Shaping a minibinder to a STAS domain

A surface that mixes greasy side chains with charged ones poses an awkward chemical problem. A binder has to shield the greasy parts from water while finding a partner for each polar group it buries. The target here, a STAS domain-containing protein from the candidate phyla of bacteria, offered such a surface to a helical minibinder of 74 residues. All structures and binding effects were computed, and none was measured.

Target sequence: MRIQAVEAIKDKKVSFFLPTGEIDEKEFSNIEDKFKQMIKAGDYNIIIDLSRVSHINYKVVGWLIDYQKKFKELGGDIKLVNVSAYLYDILRLYGFYPFEIYPSRRAALKSFA

Starting binder: SEEEEEKEELIEEAFALMRELYRRFGERPEEREKYRRIARRIESIFRRILNGEGVSIEEARQTIRYLRSELERQ

Computed backbone of the complex, before any changes:
Amino acid sequence: MRIQAVEAIKDKKVSFFLPTGEIDEKEFSNIEDKFKQMIKAGDYNIIIDLSRVSHINYKVVGWLIDYQKKFKELGGDIKLVNVSAYLYDILRLYGFYPFEIYPSRRAALKSFA
Amino acid sequence: SEEEEEKEELIEEAFALMRELYRRFGERPEEREKYRRIARRIESIFRRILNGEGVSIEEARQTIRYLRSELERQ
């Protein structure tokens, strides 16, 4: 897991995440460490590219929702791109899945403008 | 509480069932309607559990077990 890039649009820094494979609790721990660092740095705008993700553990979905609320309270958001039909159905199981989903990284980046 | 623990177990089972449903049928065009029908049933019962909308824990458990049994017969 890595942060792939940081881009700016209209004075907002946007961080891109590109996880690979299954996002289990262990993989989320790495993402969470980065989220905490970003909160301290004032970086609240996140795009997660799910194109290489095959599954997300149910606890992780819940934790991502909790962090999205936190980033929204701070003036940012977590947005998703390249969500497969399978992952879309997984996210919908929560019934209140609050993520904005875009067809591309560029579309999601422009949404922060 | 015991009820909250049972709900969490059902949530985990619903995720596992959805994963298995996709594994068996999700990428087969000829099975798409069957996939969507079962997926909607899983989503419906899961959402009723979370919102407390007129389904008991026991009814939800029976529905999930029935859907798993149906999936395994295919």
């Amino acid at each position: 897991m890595r942060i792939q890039a940081v881009e700016a649009i209209k004075d907002k820094k946007v961080s891109f995440f590109l996880p690979t494979g299954e996002i289990d609790e262990k993989e989320f721990s790495n993402i969470e460490d980065k989220f905490k660092q970003m909160i301290k740095a004032g970086d609240y705008n996140i795009i997660i590219d799910l194109s290489r993700v095959s599954h997300i553990n149910y606890k992780v979905v819940g934790w991502l929702i909790d962090y999205q609320k936190k980033f929204k309270e701070l003036g940012g958001d977590i947005k998703l791109v390249n969500v497969s039909a399978y992952l879309y159905d997984i996210l919908r199981l929560y019934g209140f899945y609050p993520f904005e989903i875009y067809p591309s990284r560029r579309a999601a980046l422009k949404s922060f403008a | 509480s015991e009820e909250e623990e049972e709900k969490e177990e059902l949530i985990e089972e619903a995720f596992a069932l959805m994963r298995e449903l996709y594994r068996r049928f999700g990428e087969r065009p000829e099975e798409r309607e069957k996939y969507r029908r079962i997926a909607r049933r899983i989503e419906s019962i899961f959402r009723r559990i979370l919102n407390g909308e007129g389904v008991s824990i026991e009814e939800a458990r029976q529905t999930i077990r029935y859907l798993r049994s149906e999936l395994e017969r295919q």

The starting binder could not be placed reliably on the target, so its residues had no dependable contacts. The first design combined R19K in binder helix 1 with Y35E and F46H in helix 2. Were the binder to take on these swaps, the predicted result would be a loss of binding. Its placement stayed uncertain, leaving no contacts to explain the decline.

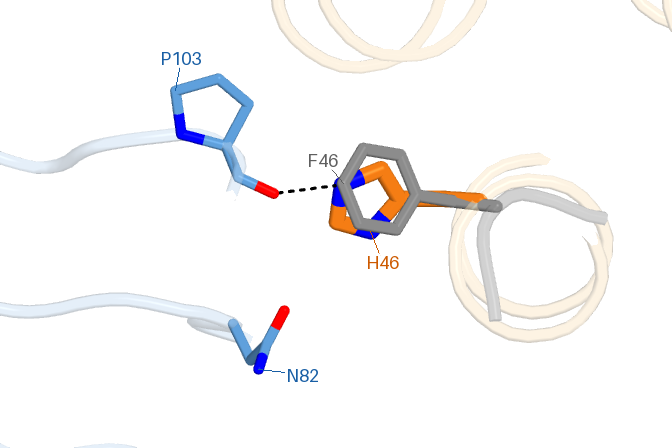
F46H with target N82 and P103, the old binder overlaid on the new pose; in close-ups the old side chain is gray, the new one orange and target residues blue. Throughout, dashed lines are the polar contacts of just the one model drawn; the text goes by what most predictions agree on, which may be fewer bonds.

The starting binder was next altered by F15Q in helix 1 and A39M in helix 2, trading a ring for an amide and lengthening a small side chain. Its predicted grip loosened. No trustworthy pose emerged, and neither swap could be blamed separately.

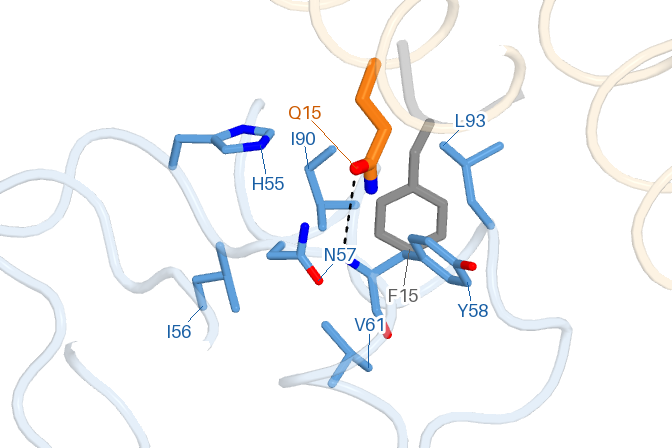
F15Q with target H55, I56, N57 and Y58.

E12R and Y22M, both in helix 1, reversed a charge and removed a ring. On assessment, this design was predicted to underperform the starting binder. It too lacked a settled position, so the cause was unclear.

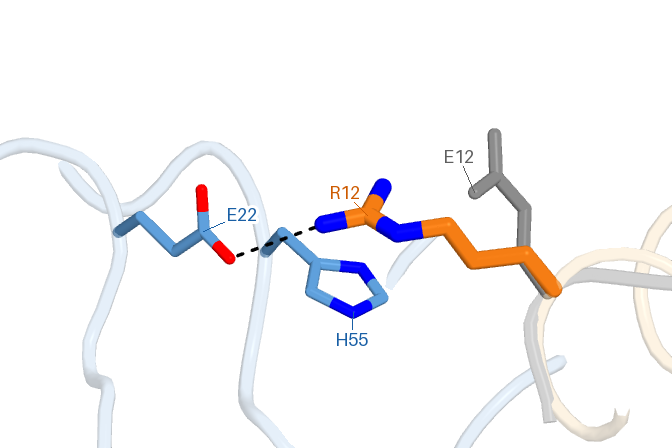
E12R with target E22 and H55.

Another design joined F15N in helix 1 to R36M and E43A, which removed charges from helix 2. The modeling suggested looser binding than at the start, again without a credible complex to interpret.

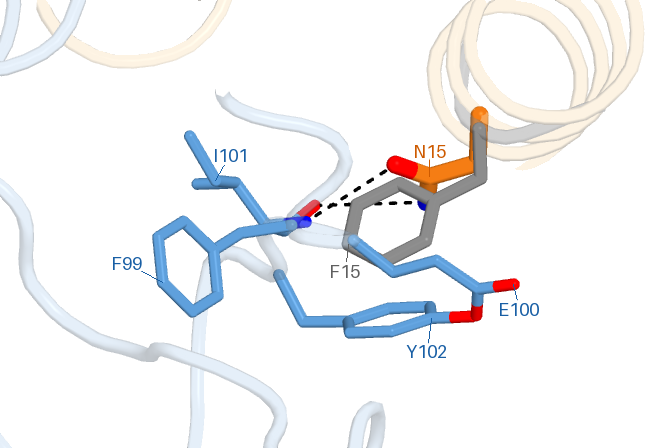
F15N with target F99, E100, I101 and Y102.

E8P, F15E and M18L all fell in helix 1. Together they weakened predicted affinity, and the pose remained unresolved. Proline lacks the backbone NH that a helix uses for hydrogen bonding, so E8P may have contributed.

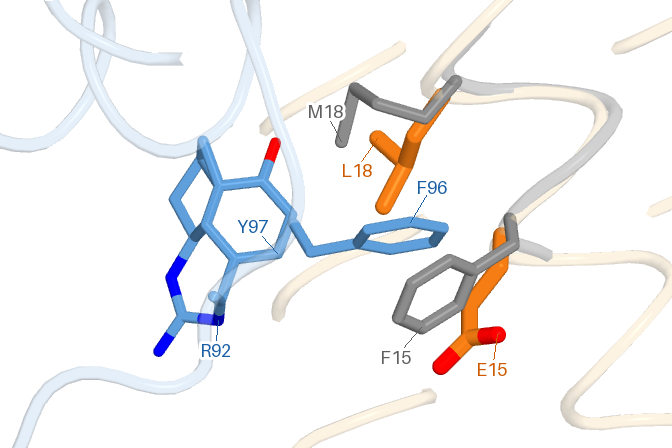
F15E and M18L with target R92, F96 and Y97.

M18S in helix 1 came with R36L, E43K and F46M in helix 2. Were these adopted, binding would be expected to decline. With no reliable placement to show why, the starting binder remained the best design so far.

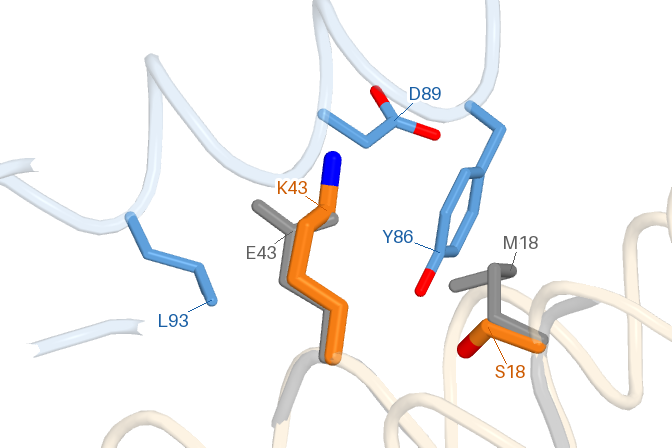
E43K and M18S with target Y86, D89 and L93.

The binder was then altered by I11L and F15Q in helix 1 and R47Q in helix 2, none of which replaced a residue with known contacts. Its predicted grip became far tighter, and a well-defined complex appeared. Binder L11 rested against target Y58. Binder Q15 lay among target H55, N57, Y58, I90 and L93 and hydrogen-bonded to the backbone of I56 and Y58. Binder Q47 hydrogen-bonded to the backbone of target L93 and leaned on Y94 and G95.

A glutamine amide can both donate and accept hydrogen bonds, so it plausibly satisfied exposed target backbone in a way phenylalanine could not. Yet F15Q had not helped alongside A39M, so the credit belonged to the combination. All three swaps were carried forward in the best design so far.

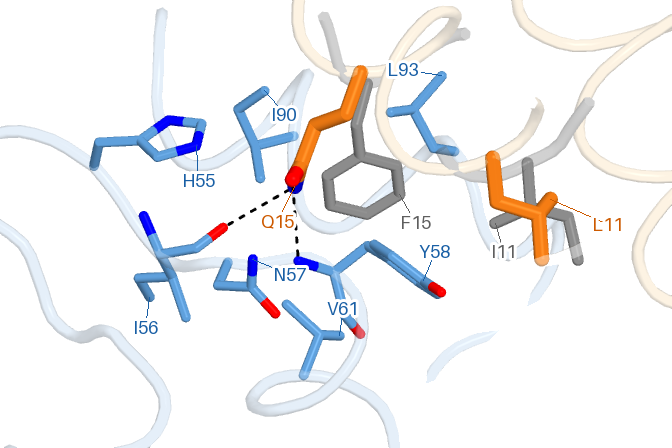
F15Q and I11L with target H55, I56, N57, Y58, I90 and L93.

The next design made L11F, E12W, Y22W and I42V. Binder L11 and E12 had both touched target Y58, with E12 also hydrogen-bonding to N57. Binder Y22 had covered target A85 and Y86, while I42 only grazed L93. This design was predicted to fall far short of the best design so far, and it had no dependable pose. Larger rings along helix 1 may have crowded the surface around target Y58.

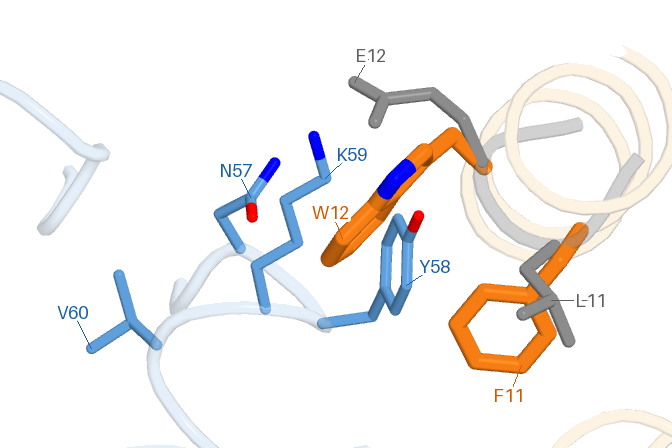
E12W and L11F with target N57, Y58, K59 and V60.

L11Y and Y35F changed the binder leucine beside target Y58 and the binder tyrosine that hydrogen-bonded to target D89. The modeling suggested much looser binding, with the placement now uncertain. Phenylalanine has no hydroxyl to offer an aspartate, and a ring at position 11 may have fitted poorly. Either could have been responsible.

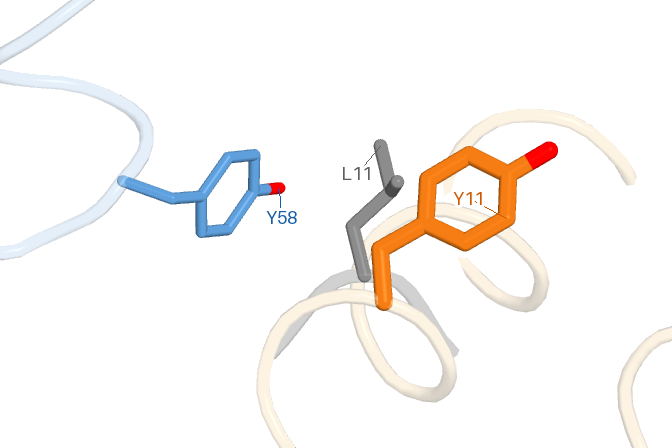
L11Y with target Y58.

L11T came with F46W, Q47L and L50M. Besides the contact of binder L11 with target Y58, these disturbed binder F46, which lay against target Y58, L93 and Y94, binder Q47, bonded to the L93 backbone, and binder L50, against Y94. Predicted affinity fell sharply, and the defined pose was lost. Leucine could not supply the glutamine's hydrogen bond, and reshaping the neighboring greasy side chains probably added to the cost.

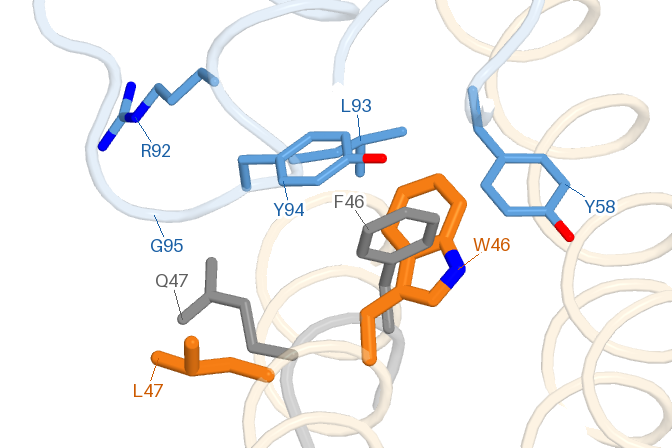
Q47L and F46W with target Y58, L93, Y94 and G95.

E43T and Q47M both lay in helix 2. Binder E43 had formed a salt bridge with target R92 and touched L93, whose backbone Q47 had engaged. Were the binder to take on this pair, the predicted result would be weaker binding. T43 still touched target R92 but had no charge to pair with it, while M47 met G95 and F96 without a hydrogen bond. Elsewhere, binder L11 gained contact with target L93 and Y94, and A14 with L93, but binder E8 lost its hold on Y58 and K59. The added nonpolar contact apparently did not repay the lost polar bonds.

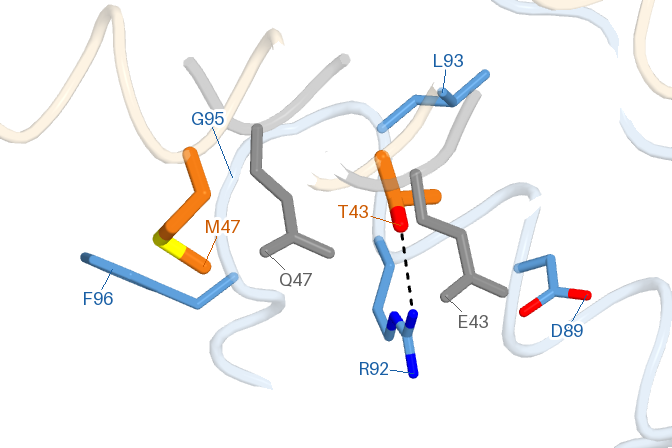
Q47M and E43T with target R92, L93, G95 and F96.

The best design so far was then altered by Q15F, M18I and E43A. Binder Q15 had bonded to the backbone of target I56 and Y58, M18 had rested on D89, I90 and L93, and E43 had paired with R92. The predicted grip loosened greatly, and no firm pose remained. Restoring phenylalanine and removing the acid ruled out both polar interactions, a likely cause, although the branched isoleucine may also have mattered.

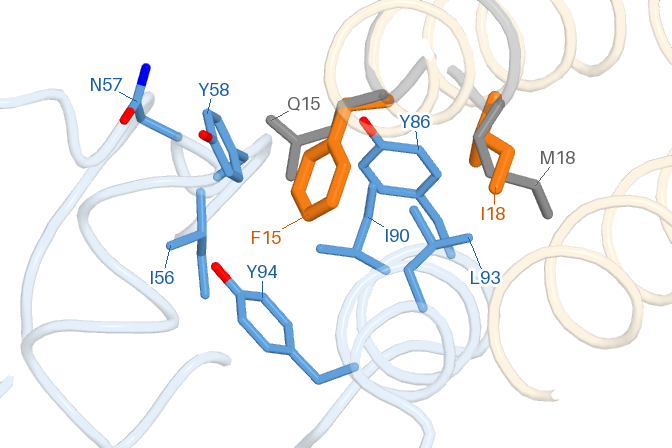
Q15F and M18I with target I56, Y58, I90 and L93.

I42L and F46A changed a binder residue that merely brushed target L93 and a ring that had nestled against Y58, L93 and Y94. When assessed, the design was predicted to underperform the best design so far by a wide margin and could not be positioned reliably. Alanine would leave much of that greasy patch uncovered, making F46A the likelier culprit, though it was not tested alone.

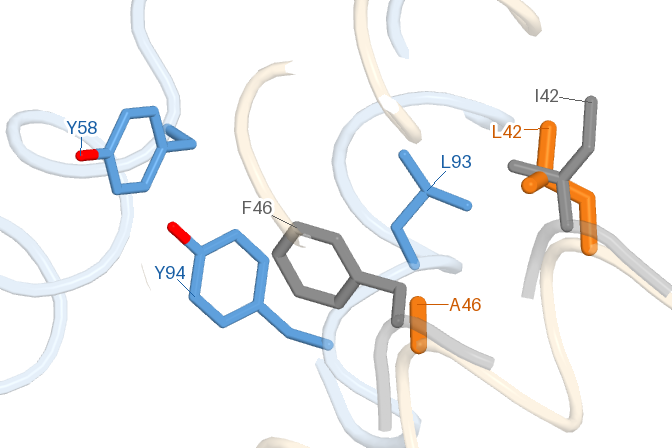
F46A and I42L with target Y58, L93 and Y94.

L11Y, Y35H and E43W replaced binder residues that had engaged target Y58, D89 and R92, respectively. The modeling suggested far weaker binding and gave no convincing complex. Tryptophan could not preserve the salt bridge, histidine might not reach the aspartate, and a ring at position 11 once more accompanied a large loss.

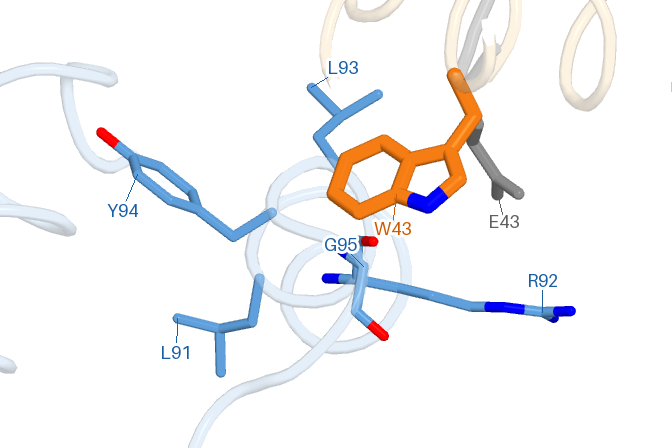
E43W with target R92, L93 and Y94.

L50Q changed a binder leucine that had pressed against target Y94, while T63E changed a helix 3 residue with no lasting target contact. The pair greatly weakened predicted affinity. Q50 only skimmed target Y94 and G95, E63 made no steady contact, and binder E8 lost its hydrogen bond to Y58 and its packing on K59. A polar amide was probably a poor cover for the tyrosine ring, but T63E could also have disturbed the binder's own fold.

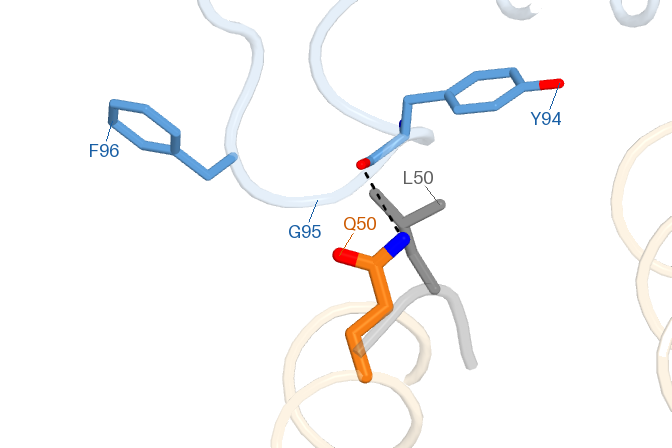
L50Q with target Y94, G95 and F96.

E12H, Q15M, I42Q and E43M came together. Binder E12 had bonded to target N57, Q15 to the backbone of I56 and Y58, and E43 to R92, while I42 had hardly reached L93. Were these swaps made, a large loss of binding would be expected, and the modeled placement became unreliable. Methionine resembles glutamine and glutamate in size but lacks their polar ends, which suggested that filling the space was not enough.

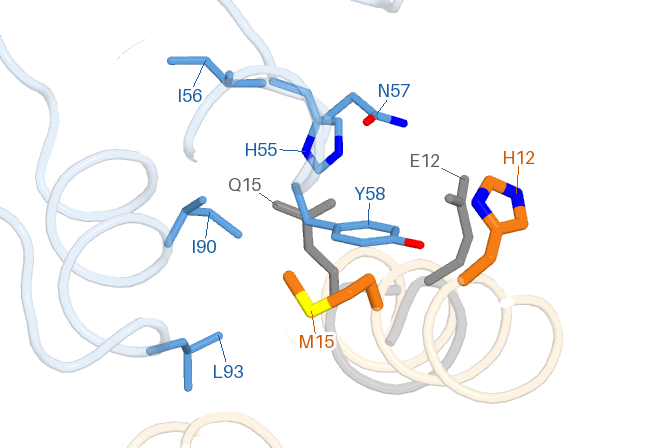
Q15M and E12H with target N57, I56 and Y58.

The binder was also altered by R19K and E43D, both of which kept their charge. Binder R19 had formed a salt bridge with target E22 and lain against H55 and Y86, and binder E43 had paired with target R92. The predicted grip was much looser, with no secure pose. Aspartate is shorter than glutamate, and lysine lacks arginine's broad, flat tip, so reach and shape probably mattered at one or both positions.

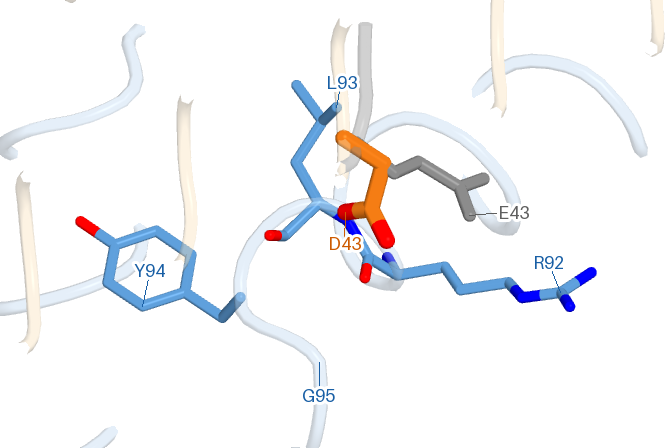
E43D with target R92, L93, Y94 and G95.

E5R in helix 1, I49L and N51Y in helix 2, and L71I in helix 3 all replaced residues without persistent target contacts. On assessment, this design was predicted to outperform the best design so far, and it took its place. Binder Y51 now hydrogen-bonded to the backbone of target Y94, although the bond from the backbone of binder E8 to target Y58 disappeared. The longer tyrosine plausibly reached what asparagine could not. The other new residues stayed clear of the target but might have helped through the binder's fold.

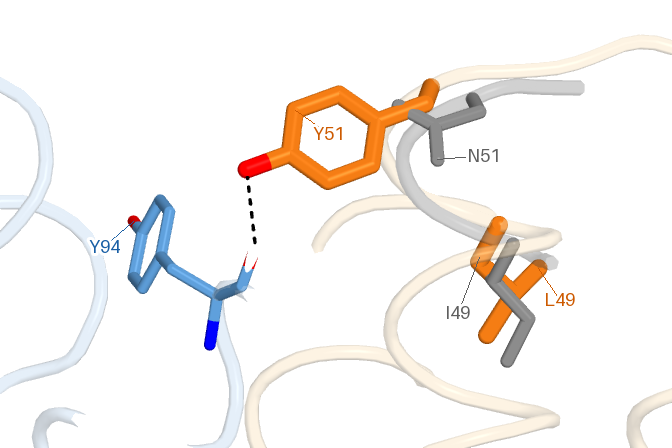
N51Y and I49L with target Y94.

E12S changed a binder glutamate that by then only rested against target Y58, and S56T changed a loop residue with no regular target contact. The modeled complex suggested tighter binding, and both swaps were kept. S12 still touched target Y58, while T56 stayed out of the interface. The backbone of binder E8 regained its bond to Y58, and binder R36 gained a salt bridge with target D89, at the price of nearing the like-charged R92. A smaller residue at position 12 may have let helix 1 settle more closely, though the pair was never separated.

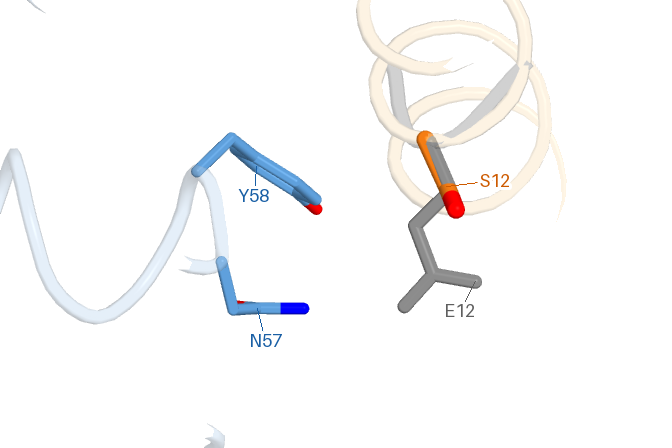
E12S with target N57 and Y58.

That design was the best overall, predicted to bind far better than the start through a well-defined interface. It carried E5R, I11L, E12S, F15Q, R47Q, I49L, N51Y, S56T and L71I.

Final binder: SEEEREKEELLSEAQALMRELYRRFGERPEEREKYRRIARRIESIFQRLLYGEGVTIEEARQTIRYLRSEIERQ

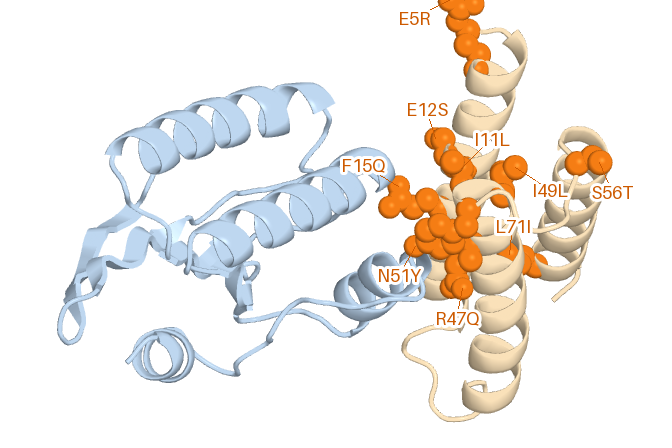
The final complex, with the target pale blue, the binder pale orange and side chains that differ from the start as orange spheres.

For this target, the predictions favored a greasy center held in place by polar bonds from helices 1 and 2. Binder L11, M18, F46 and L50 covered the patch of target Y58, I90, L93 and Y94, with the small S12 beside Y58 and the ring of binder Y22 on Y86. Glutamines at binder positions 15 and 47 and a tyrosine at 51 bonded to the target's backbone. Around them, binder E8, R19, R36 and E43 paired with target K59, E22, D89 and R92, respectively, and binder Y35 offered its hydroxyl to D89.

The predictions disfavored rings at binder positions 11 and 12, shrinking or enlarging F46, making L50 polar, replacing either glutamine with a nonpolar residue, and shortening or neutralizing E43. Because the swaps always came in groups, these preferences were firmer for the overall pattern than for any single position.